# Side-chain changes in a minibinder against a SnoaL-like polyketide cyclase

The target, a SnoaL-like polyketide cyclase, has the sequence: MKTTIKMILSGILALSTTVAFSQGSLNPSKKTNPVVTRLETKNTEFVKKFIDQVINGGKVNLIDKFWNPDMIWRGGSLGEINGIANYKAFAKANIGGAFTDMHLEVKDILAKGDKVMVNFTNSGKNTGEFMGRKATGINAKWNGMGMYRLKDGKITEATFSEDILDLLMQLGIFKL

The starting binder, 78 residues long, has the sequence: SAQEVLEAYKAMSLKEKKKALYDLQKEFKDSGEPLDREEFKAMMMVAKNYVDKVGLNLAEVFAGGGFSEFLDKLEKEL

A model of the two together, with the target as the first chain:
């Protein structure tokens, strides 16, 4: 690592440019509206069903029932997945991938307007190659948060922030 | 700093970028040593810059066997 970093630095020095992406706005609404509350309950149940059947149940063939075709999946520093075909390919690549016995446990779930926020814990056993490193056999567990936005009864986008640093430390890839 | 590494990388030609990225990732794989904070930042920032430019996704690269396939493809293009 240090050798290659030194070679890169010996070439050229310049300042970096930071790219920032903004999400949609929050819509402040007045107090309870029965139509909005029923939508929020429906959206909460829909996201829970997606997590249960696809994420935890492995039923990747059901992705089309949950997501808008023009969906956007935002993984933070790892980038975006645009479009349902790309998302299905990503989901299939993760079956039998670096981790087995994957499970997303919902700790809290809250809906406001067209958004569903999920506080969760991910877990899995490292049984395959991850970031070019051999399987460790370690049972890893890490926290995360996500926001799902829905329109017309389907998920149009999701944004996640997971404690990948904790995962990498558990696997011996990163140290403080 | 990881920022300095990224800026030096960004100033490279495409061929030089592929080699630098390959060397960085290969050294990481072969060493087996855990990365410290600045090493990890440098690795991730350089990788993100490259995959964004070529229309790939880091989630795909780091998941399962994607990293090995990605590294093999870079090697063949060098």
């Amino acid at each position: 690592m240090k050798t290659t970093i030194k070679m890169i630095l010996s070439g050229i020095l310049a300042l970096s440019t930071t790219v920032a992406f903004s999400q949609g706005s929050l819509n402040p609404s007045k107090k309870t509206n029965p139509v909005v509350t029923r939508l929020e309950t429906k959206n909460t149940e829909f996201v829970k069903k997606f997590i249960d059947q696809v994420i935890n149940g492995g039923k990747v063939n059901l992705i089309d029932k949950f997501w808008n075709p023009d969906m956007i999946w935002r993984g933070g520093s790892l980038g975006e997945i645009n479009g349902i075909a790309n998302y299905k390919a990503f989901a299939k690549a993760n079956i039998g991938g670096a981790f087995t016995d994957m499970h997303l446990e919902v700790k809290d779930i809250l809906a406001k307007g067209d958004k569903v926020m999920v506080n969760f814990t991910n877990s899995g056993k490292n049984t395959g190659e991850f970031m070019g490193r051999k399987a460790t056999g370690i049972n890893a567990k890490w926290n995360g948060m996500g926001m799902y936005r829905l329109k017309d009864g389907k998920i149009t986008e999701a944004t996640f922030s997971e404690d990948i640093l904790d995962l990498l430390m558990q696997l011996g890839i990163f140290k403080l | 700093s990881a920022q300095e590494v990224l800026e030096a990388y960004k100033a490279m030609s495409l061929k030089e970028k592929k080699k630098a990225l390959y060397d960085l990732q290969k050294e990481f794989k072969d060493s087996g040593e855990p990365l410290d904070r600045e090493e990890f930042k440098a690795m991730m920032m350089v990788a993100k810059n490259y995959v964004d430019k070529v229309g790939l996704n880091l989630a795909e690269v780091f998941a399962g066997g994607g990293f090995s396939e990605f590294l093999d493809k870079l090697e063949k293009e060098l």

The site includes two target loops, Glu129 to Arg133 and Gly172 to Lys175, strand residues Leu78 to Ile81, and helix residues Phe90, Asn94 and Leu168. The starting binder lies across it and also touches the target's N-terminal segment. All structures and binding outcomes here come from computation, and none has been measured. Each trial changes the running best, initially the starting binder.

## Lys53 to Gln and Gly65 to Lys

The variant with Lys53 to Gln and Gly65 to Lys is predicted to gain affinity. Neither position, in helices 3 and 5 respectively, steadily touches the target before or after. Replacing glycine may stabilize helix 5, but the two effects cannot be separated. Both changes are carried forward.

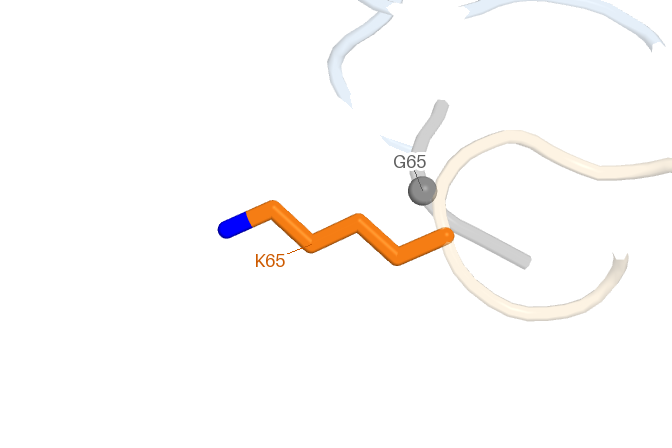
Gly65 to Lys, with old side chains gray, new ones orange and target residues blue in close-ups, though none lies near enough here. Here and below, any dashes link polar atoms that lie close in one sampled model; only those that persist from model to model count as bonds in the text.

## Gln25 to Met

With Gln25 to Met, the binder is expected to bind more tightly. This helix 2 position has no steady target contact with either side chain, so contacts do not explain the gain. Met25 is kept.

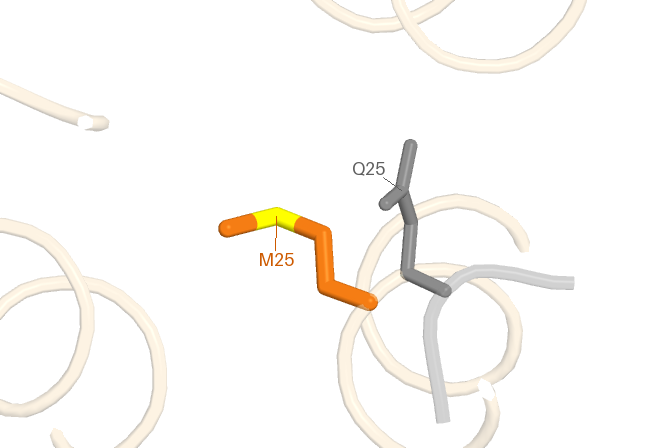
Gln25 to Met, with no target residue close enough to draw.

## Leu58 to Pro and Val61 to Phe

Given Leu58 to Pro and Val61 to Phe in helix 4, the binder is predicted to bind far better. Leu58 grazes the target's Ser77, whereas Pro58 brushes Leu78 and Gly79; Phe61 just reaches target Met131, while valine has no steady contact.

Elsewhere, binder Asn57 gains a hydrogen bond to the Glu80 backbone, Phe62 packs on Leu78 and Lys29 on Gly132, although Phe28 leaves Met131 and Arg37 leaves Phe174. Proline suits a helix's first turn, and the pair may seat helix 4 better. Both are retained.

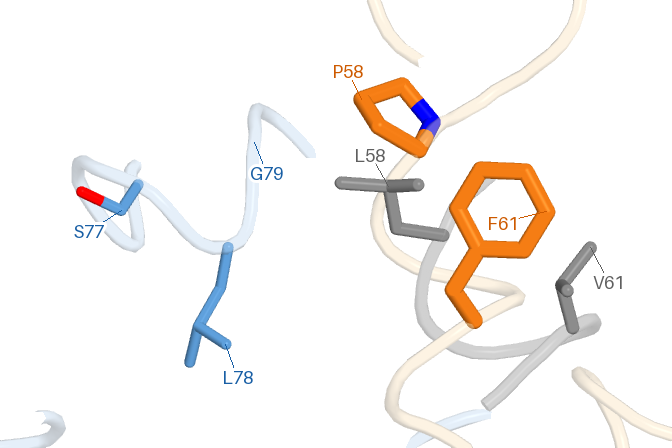
Leu58 to Pro and Val61 to Phe, beside target Ser77, Leu78 and Gly79.

## Phe28 to Tyr and Asp36 to Trp

Computationally, the binder carrying Phe28 to Tyr and Asp36 to Trp compares very unfavorably with the running best. In helix 2, Tyr28 preserves phenylalanine's contacts with target Arg133 and Ile173, and adds packing on Met131 and a hydrogen bond to its backbone. Loop residue Trp36 rests on target Lys175, as aspartate does, but without the complementary charge. Binder Asn57 loses its bond to Glu80, and Phe62 its contacts with Leu78 and Asn94. Neither change is kept.

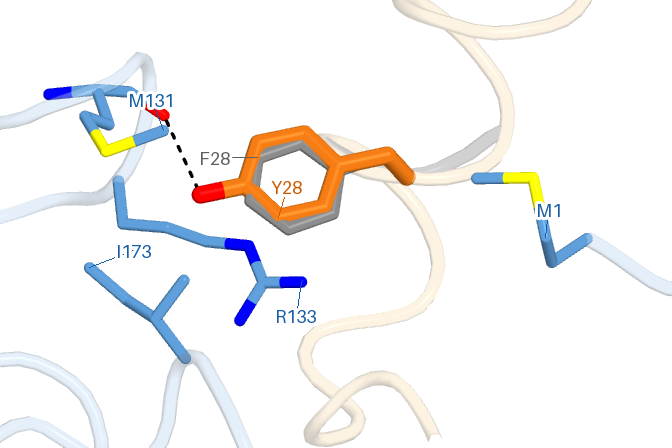
Phe28 to Tyr, near target Met131, Arg133 and Ile173.

## Phe40 to Val and Ala63 to Tyr

For predicted binding, Phe40 to Val with Ala63 to Tyr is strongly detrimental. In helix 3, Phe40 spans target Leu168 and Phe174, but the shorter valine reaches only Phe174. Loop residue Ala63 packs on target Phe90, whereas tyrosine lies against Leu78 and Phe130. The pose shifts, breaking hydrogen bonds to target Glu80 and Asn94. Lost hydrophobic packing or added bulk could be responsible, and both changes are discarded.

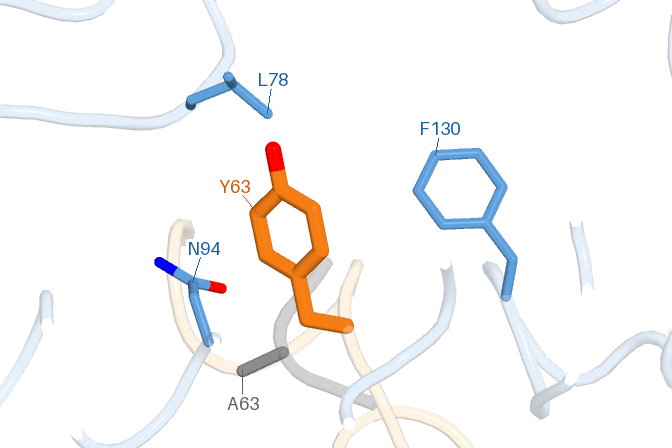
Ala63 to Tyr, among target Leu78, Asn94 and Phe130.

## Gly32 to Glu and Pro34 to Trp

The variant with Gly32 to Glu and Pro34 to Trp is predicted to lose much affinity. In the running best, Gly32 hydrogen-bonds through its backbone to target Arg133, and Pro34 packs on Phe174 and Lys175. The variant cannot be placed reliably on the target. Glycine and proline have distinctive backbone preferences, so replacing both may distort this loop. The pair is dropped.

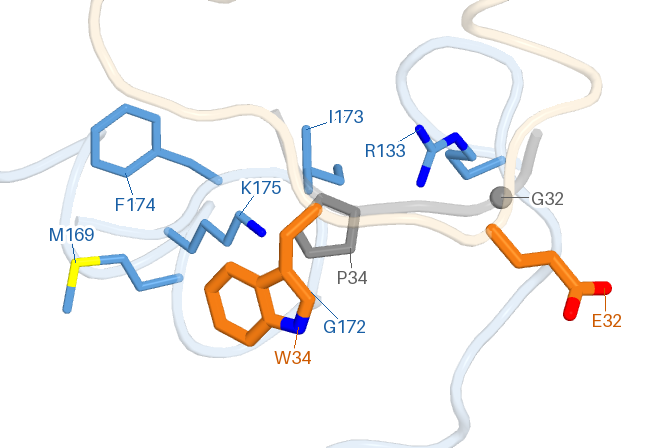
Gly32 to Glu and Pro34 to Trp, overlaid on the earlier pose near target Arg133, Phe174 and Lys175.

## Phe40 to Gln

With Phe40 to Gln alone, the binder is expected to bind far less tightly. Like valine, glutamine touches target Phe174 but misses Leu168. The pose shifts, adding contacts with the target's N-terminal segment while losing bonds to Glu80 and Asn94. This patch appears to need a large hydrophobic side chain, and Phe40 stays.

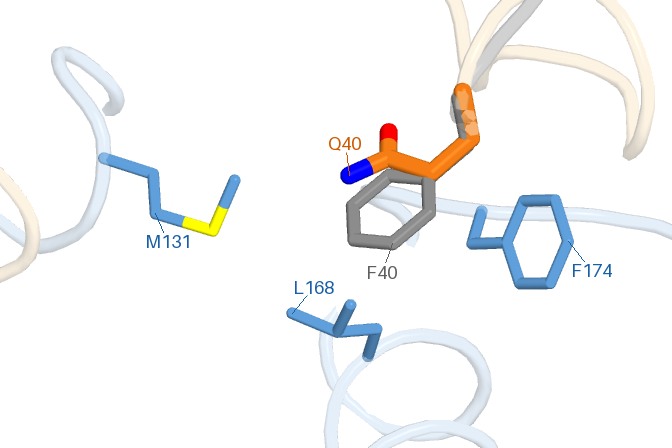
Phe40 to Gln, near target Met131, Leu168 and Phe174.

## Glu75 to Lys

If Glu75 becomes Lys, the model suggests the binder will bind worse. Neither residue steadily contacts the target from this point in helix 5, leaving the cost of the charge reversal unexplained. Glu75 remains.

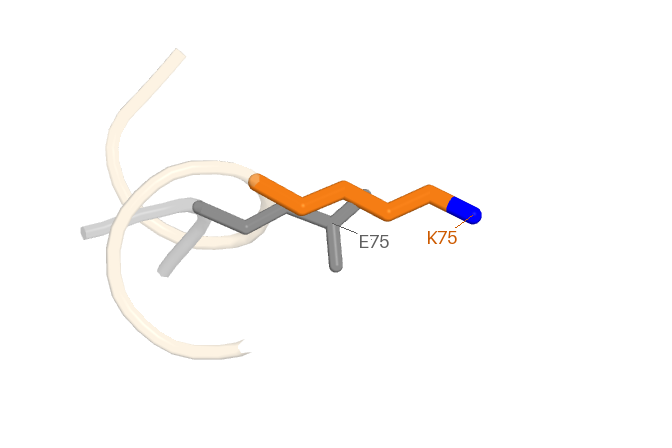
Glu75 to Lys, with no target residue within drawing range.

## Pro34 to Arg and Leu35 to Phe

In the model, the binder carrying Pro34 to Arg and Leu35 to Phe binds much less favorably than the running best. Arg34 touches target Gly172, Ile173 and Lys175 but gives up proline's packing on Phe174. Phe35 preserves the backbone hydrogen bonds to Ile173 and Lys175. Although Met131 gains contacts, those with target Phe90 and Asn94 disappear. Losing proline may loosen the loop, but its effect is not isolated. Both changes are set aside.

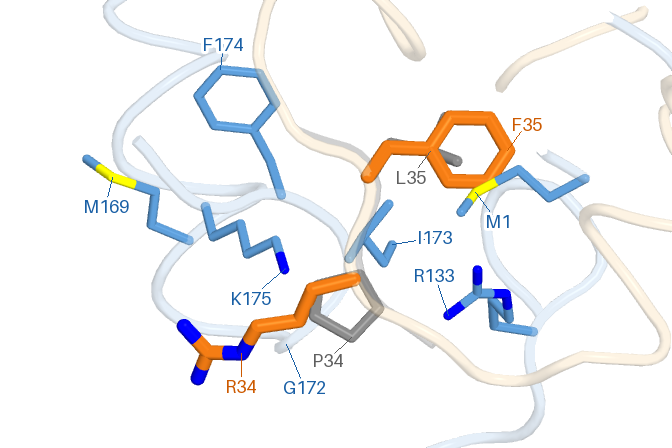
Pro34 to Arg and Leu35 to Phe, beside target Arg133 and Gly172 to Lys175.

## Glu33 to Trp

As far as computed binding goes, Glu33 to Trp is highly detrimental. This loop position keeps its backbone bond to target Arg133, yet the pose shifts and contacts with Glu80, Phe90 and Asn94 are lost. An acidic side chain may suit the neighboring arginine better than a bulky ring, though no salt bridge is seen. Glu33 is retained.

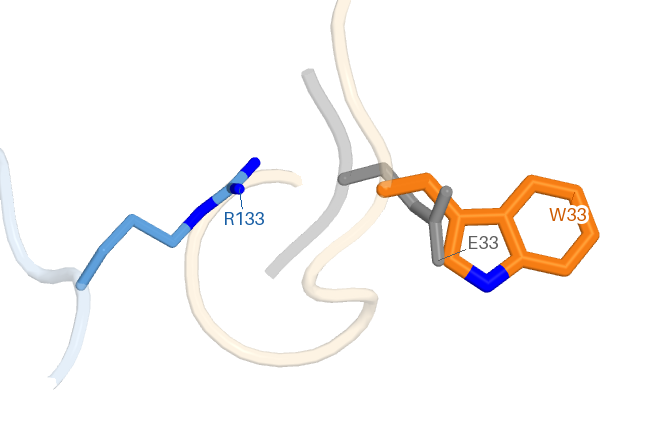
Glu33 to Trp, next to target Arg133.

## Phe61 to Trp

The Phe61 to Trp variant is predicted to lose considerable affinity. Phenylalanine's light touch on target Met131 disappears, the pose shifts, and binder residues 62 to 64 lose their hold on Phe90 and Asn94. The larger ring plausibly disturbs how helix 4 sits, so Phe61 stays.

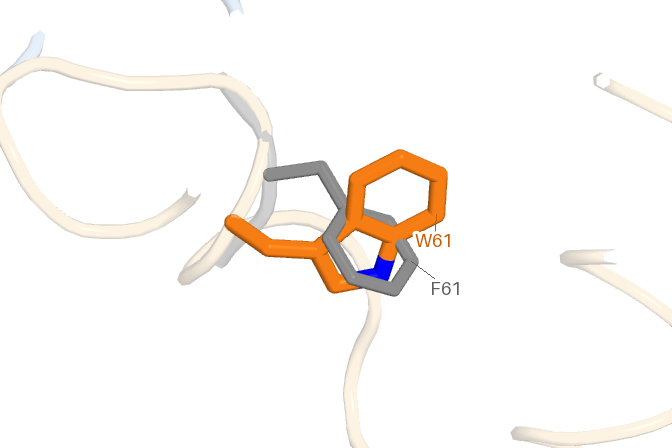
Phe61 to Trp, with no target residue near enough to show.

## Phe28 to Tyr

With Phe28 to Tyr alone, the binder is expected to bind less tightly. Tyrosine again adds packing and a hydrogen bond at target Met131, but the binder's Lys29, Asp36 and Asn57 lose their contacts. Accommodating the hydroxyl seems to cost more than it returns. The larger loss in the earlier pair suggests that Trp36 contributes there too. Tyrosine is not adopted.

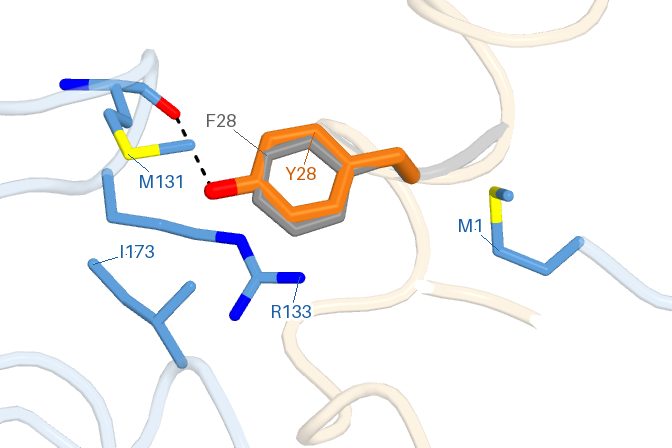
Phe28 to Tyr, against target Met131, Arg133 and Ile173.

## Phe28 to Asp

Given Phe28 to Asp, the binder will likely bind far worse, according to the model. Aspartate forms a salt bridge with target Arg133 but surrenders the backbone bond to it and the packing on Arg133 and Ile173. Lys29, Asp36 and Asn57 again lose their contacts. Charge pairing apparently cannot replace a nonpolar ring here, and Phe28 remains.

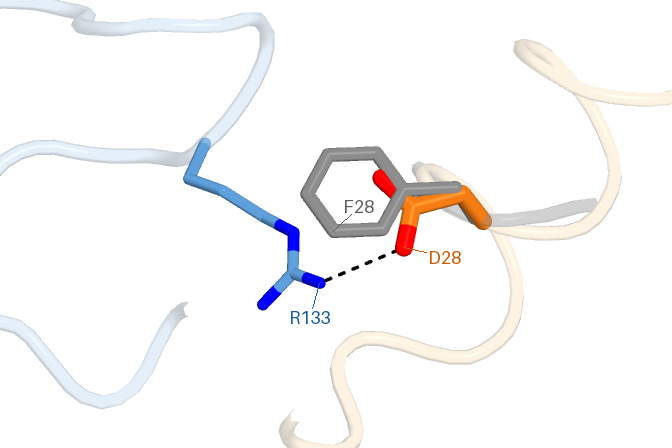
Phe28 to Asp, facing target Arg133.

## Glu60 to Gln

Computationally, the binder carrying Glu60 to Gln compares favorably with the running best. Neither side chain steadily contacts the target from helix 4, but binder Arg37 now packs on Phe174 and Phe40 on Met131. Any benefit of removing the charge is therefore probably indirect. Gln60 is carried forward.

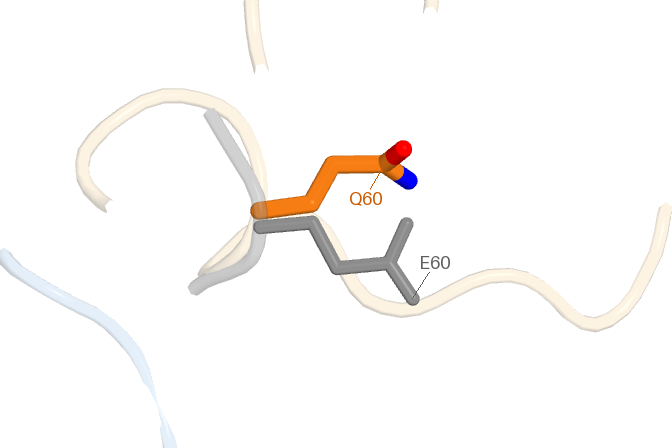
Glu60 to Gln, with no target residue close enough to draw.

## Gly32 to Ser

For modelled binding, Gly32 to Ser is strongly detrimental. Serine only skims target Arg133 and Gly172, and the backbone bond to Arg133 passes to binder Ser31. The hydrogen bonds from Asn57 to Glu80 and Phe62 to Asn94 are lost. Together with the earlier glutamate variant, this suggests that the loop needs glycine's backbone freedom. Gly32 stays.

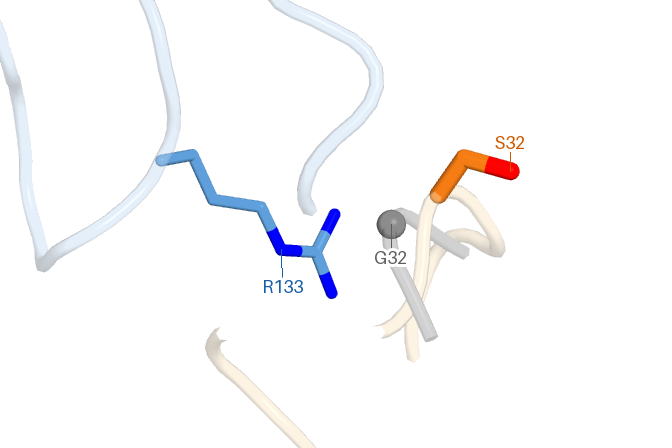
Gly32 to Ser, beside target Arg133.

## The resulting design

The best design combines Gln25 to Met, Lys53 to Gln, Leu58 to Pro, Glu60 to Gln, Val61 to Phe and Gly65 to Lys. It is predicted to bind far better than the start, through a confidently modelled interface in which Lys65 now rests on target Glu129.

Its sequence is: SAQEVLEAYKAMSLKEKKKALYDLMKEFKDSGEPLDREEFKAMMMVAKNYVDQVGLNPAQFFAGKGFSEFLDKLEKEL

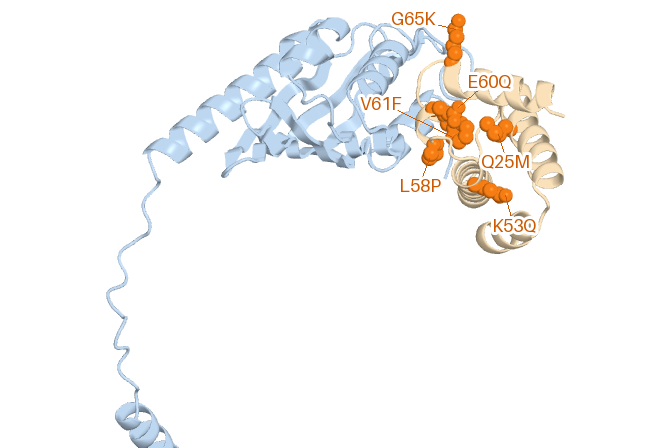
The final complex, with the target pale blue, the binder pale orange and changed side chains as orange spheres.

## What the target wants from a binder

The predictions favor phenylalanine at binder position 28, against target Arg133 and Ile173, and at position 40, against Met131, Leu168 and Phe174. Between them, they favor a loop retaining Gly32, Glu33 and Pro34, with backbone hydrogen bonds from residues 32 and 33 to Arg133 and from Leu35 to Ile173 and Lys175.

Around helix 4, they favor Pro58 together with Phe61, and neutral Gln60. Binder Asn57 bonds to target Glu80, Phe62 packs on Leu78, Phe130 and Met131, small Ala63 meets Phe90, and the backbones of Phe62 and Gly64 bond to Asn94. Losses in this region accompany many of the weaker predictions.

The predictions argue against polar replacements at 28 or 40, a side chain at 32, tryptophan at 33 or 61, and lysine at 75. They favor preserving the fit of the whole interface over adding a single hydrogen bond or salt bridge.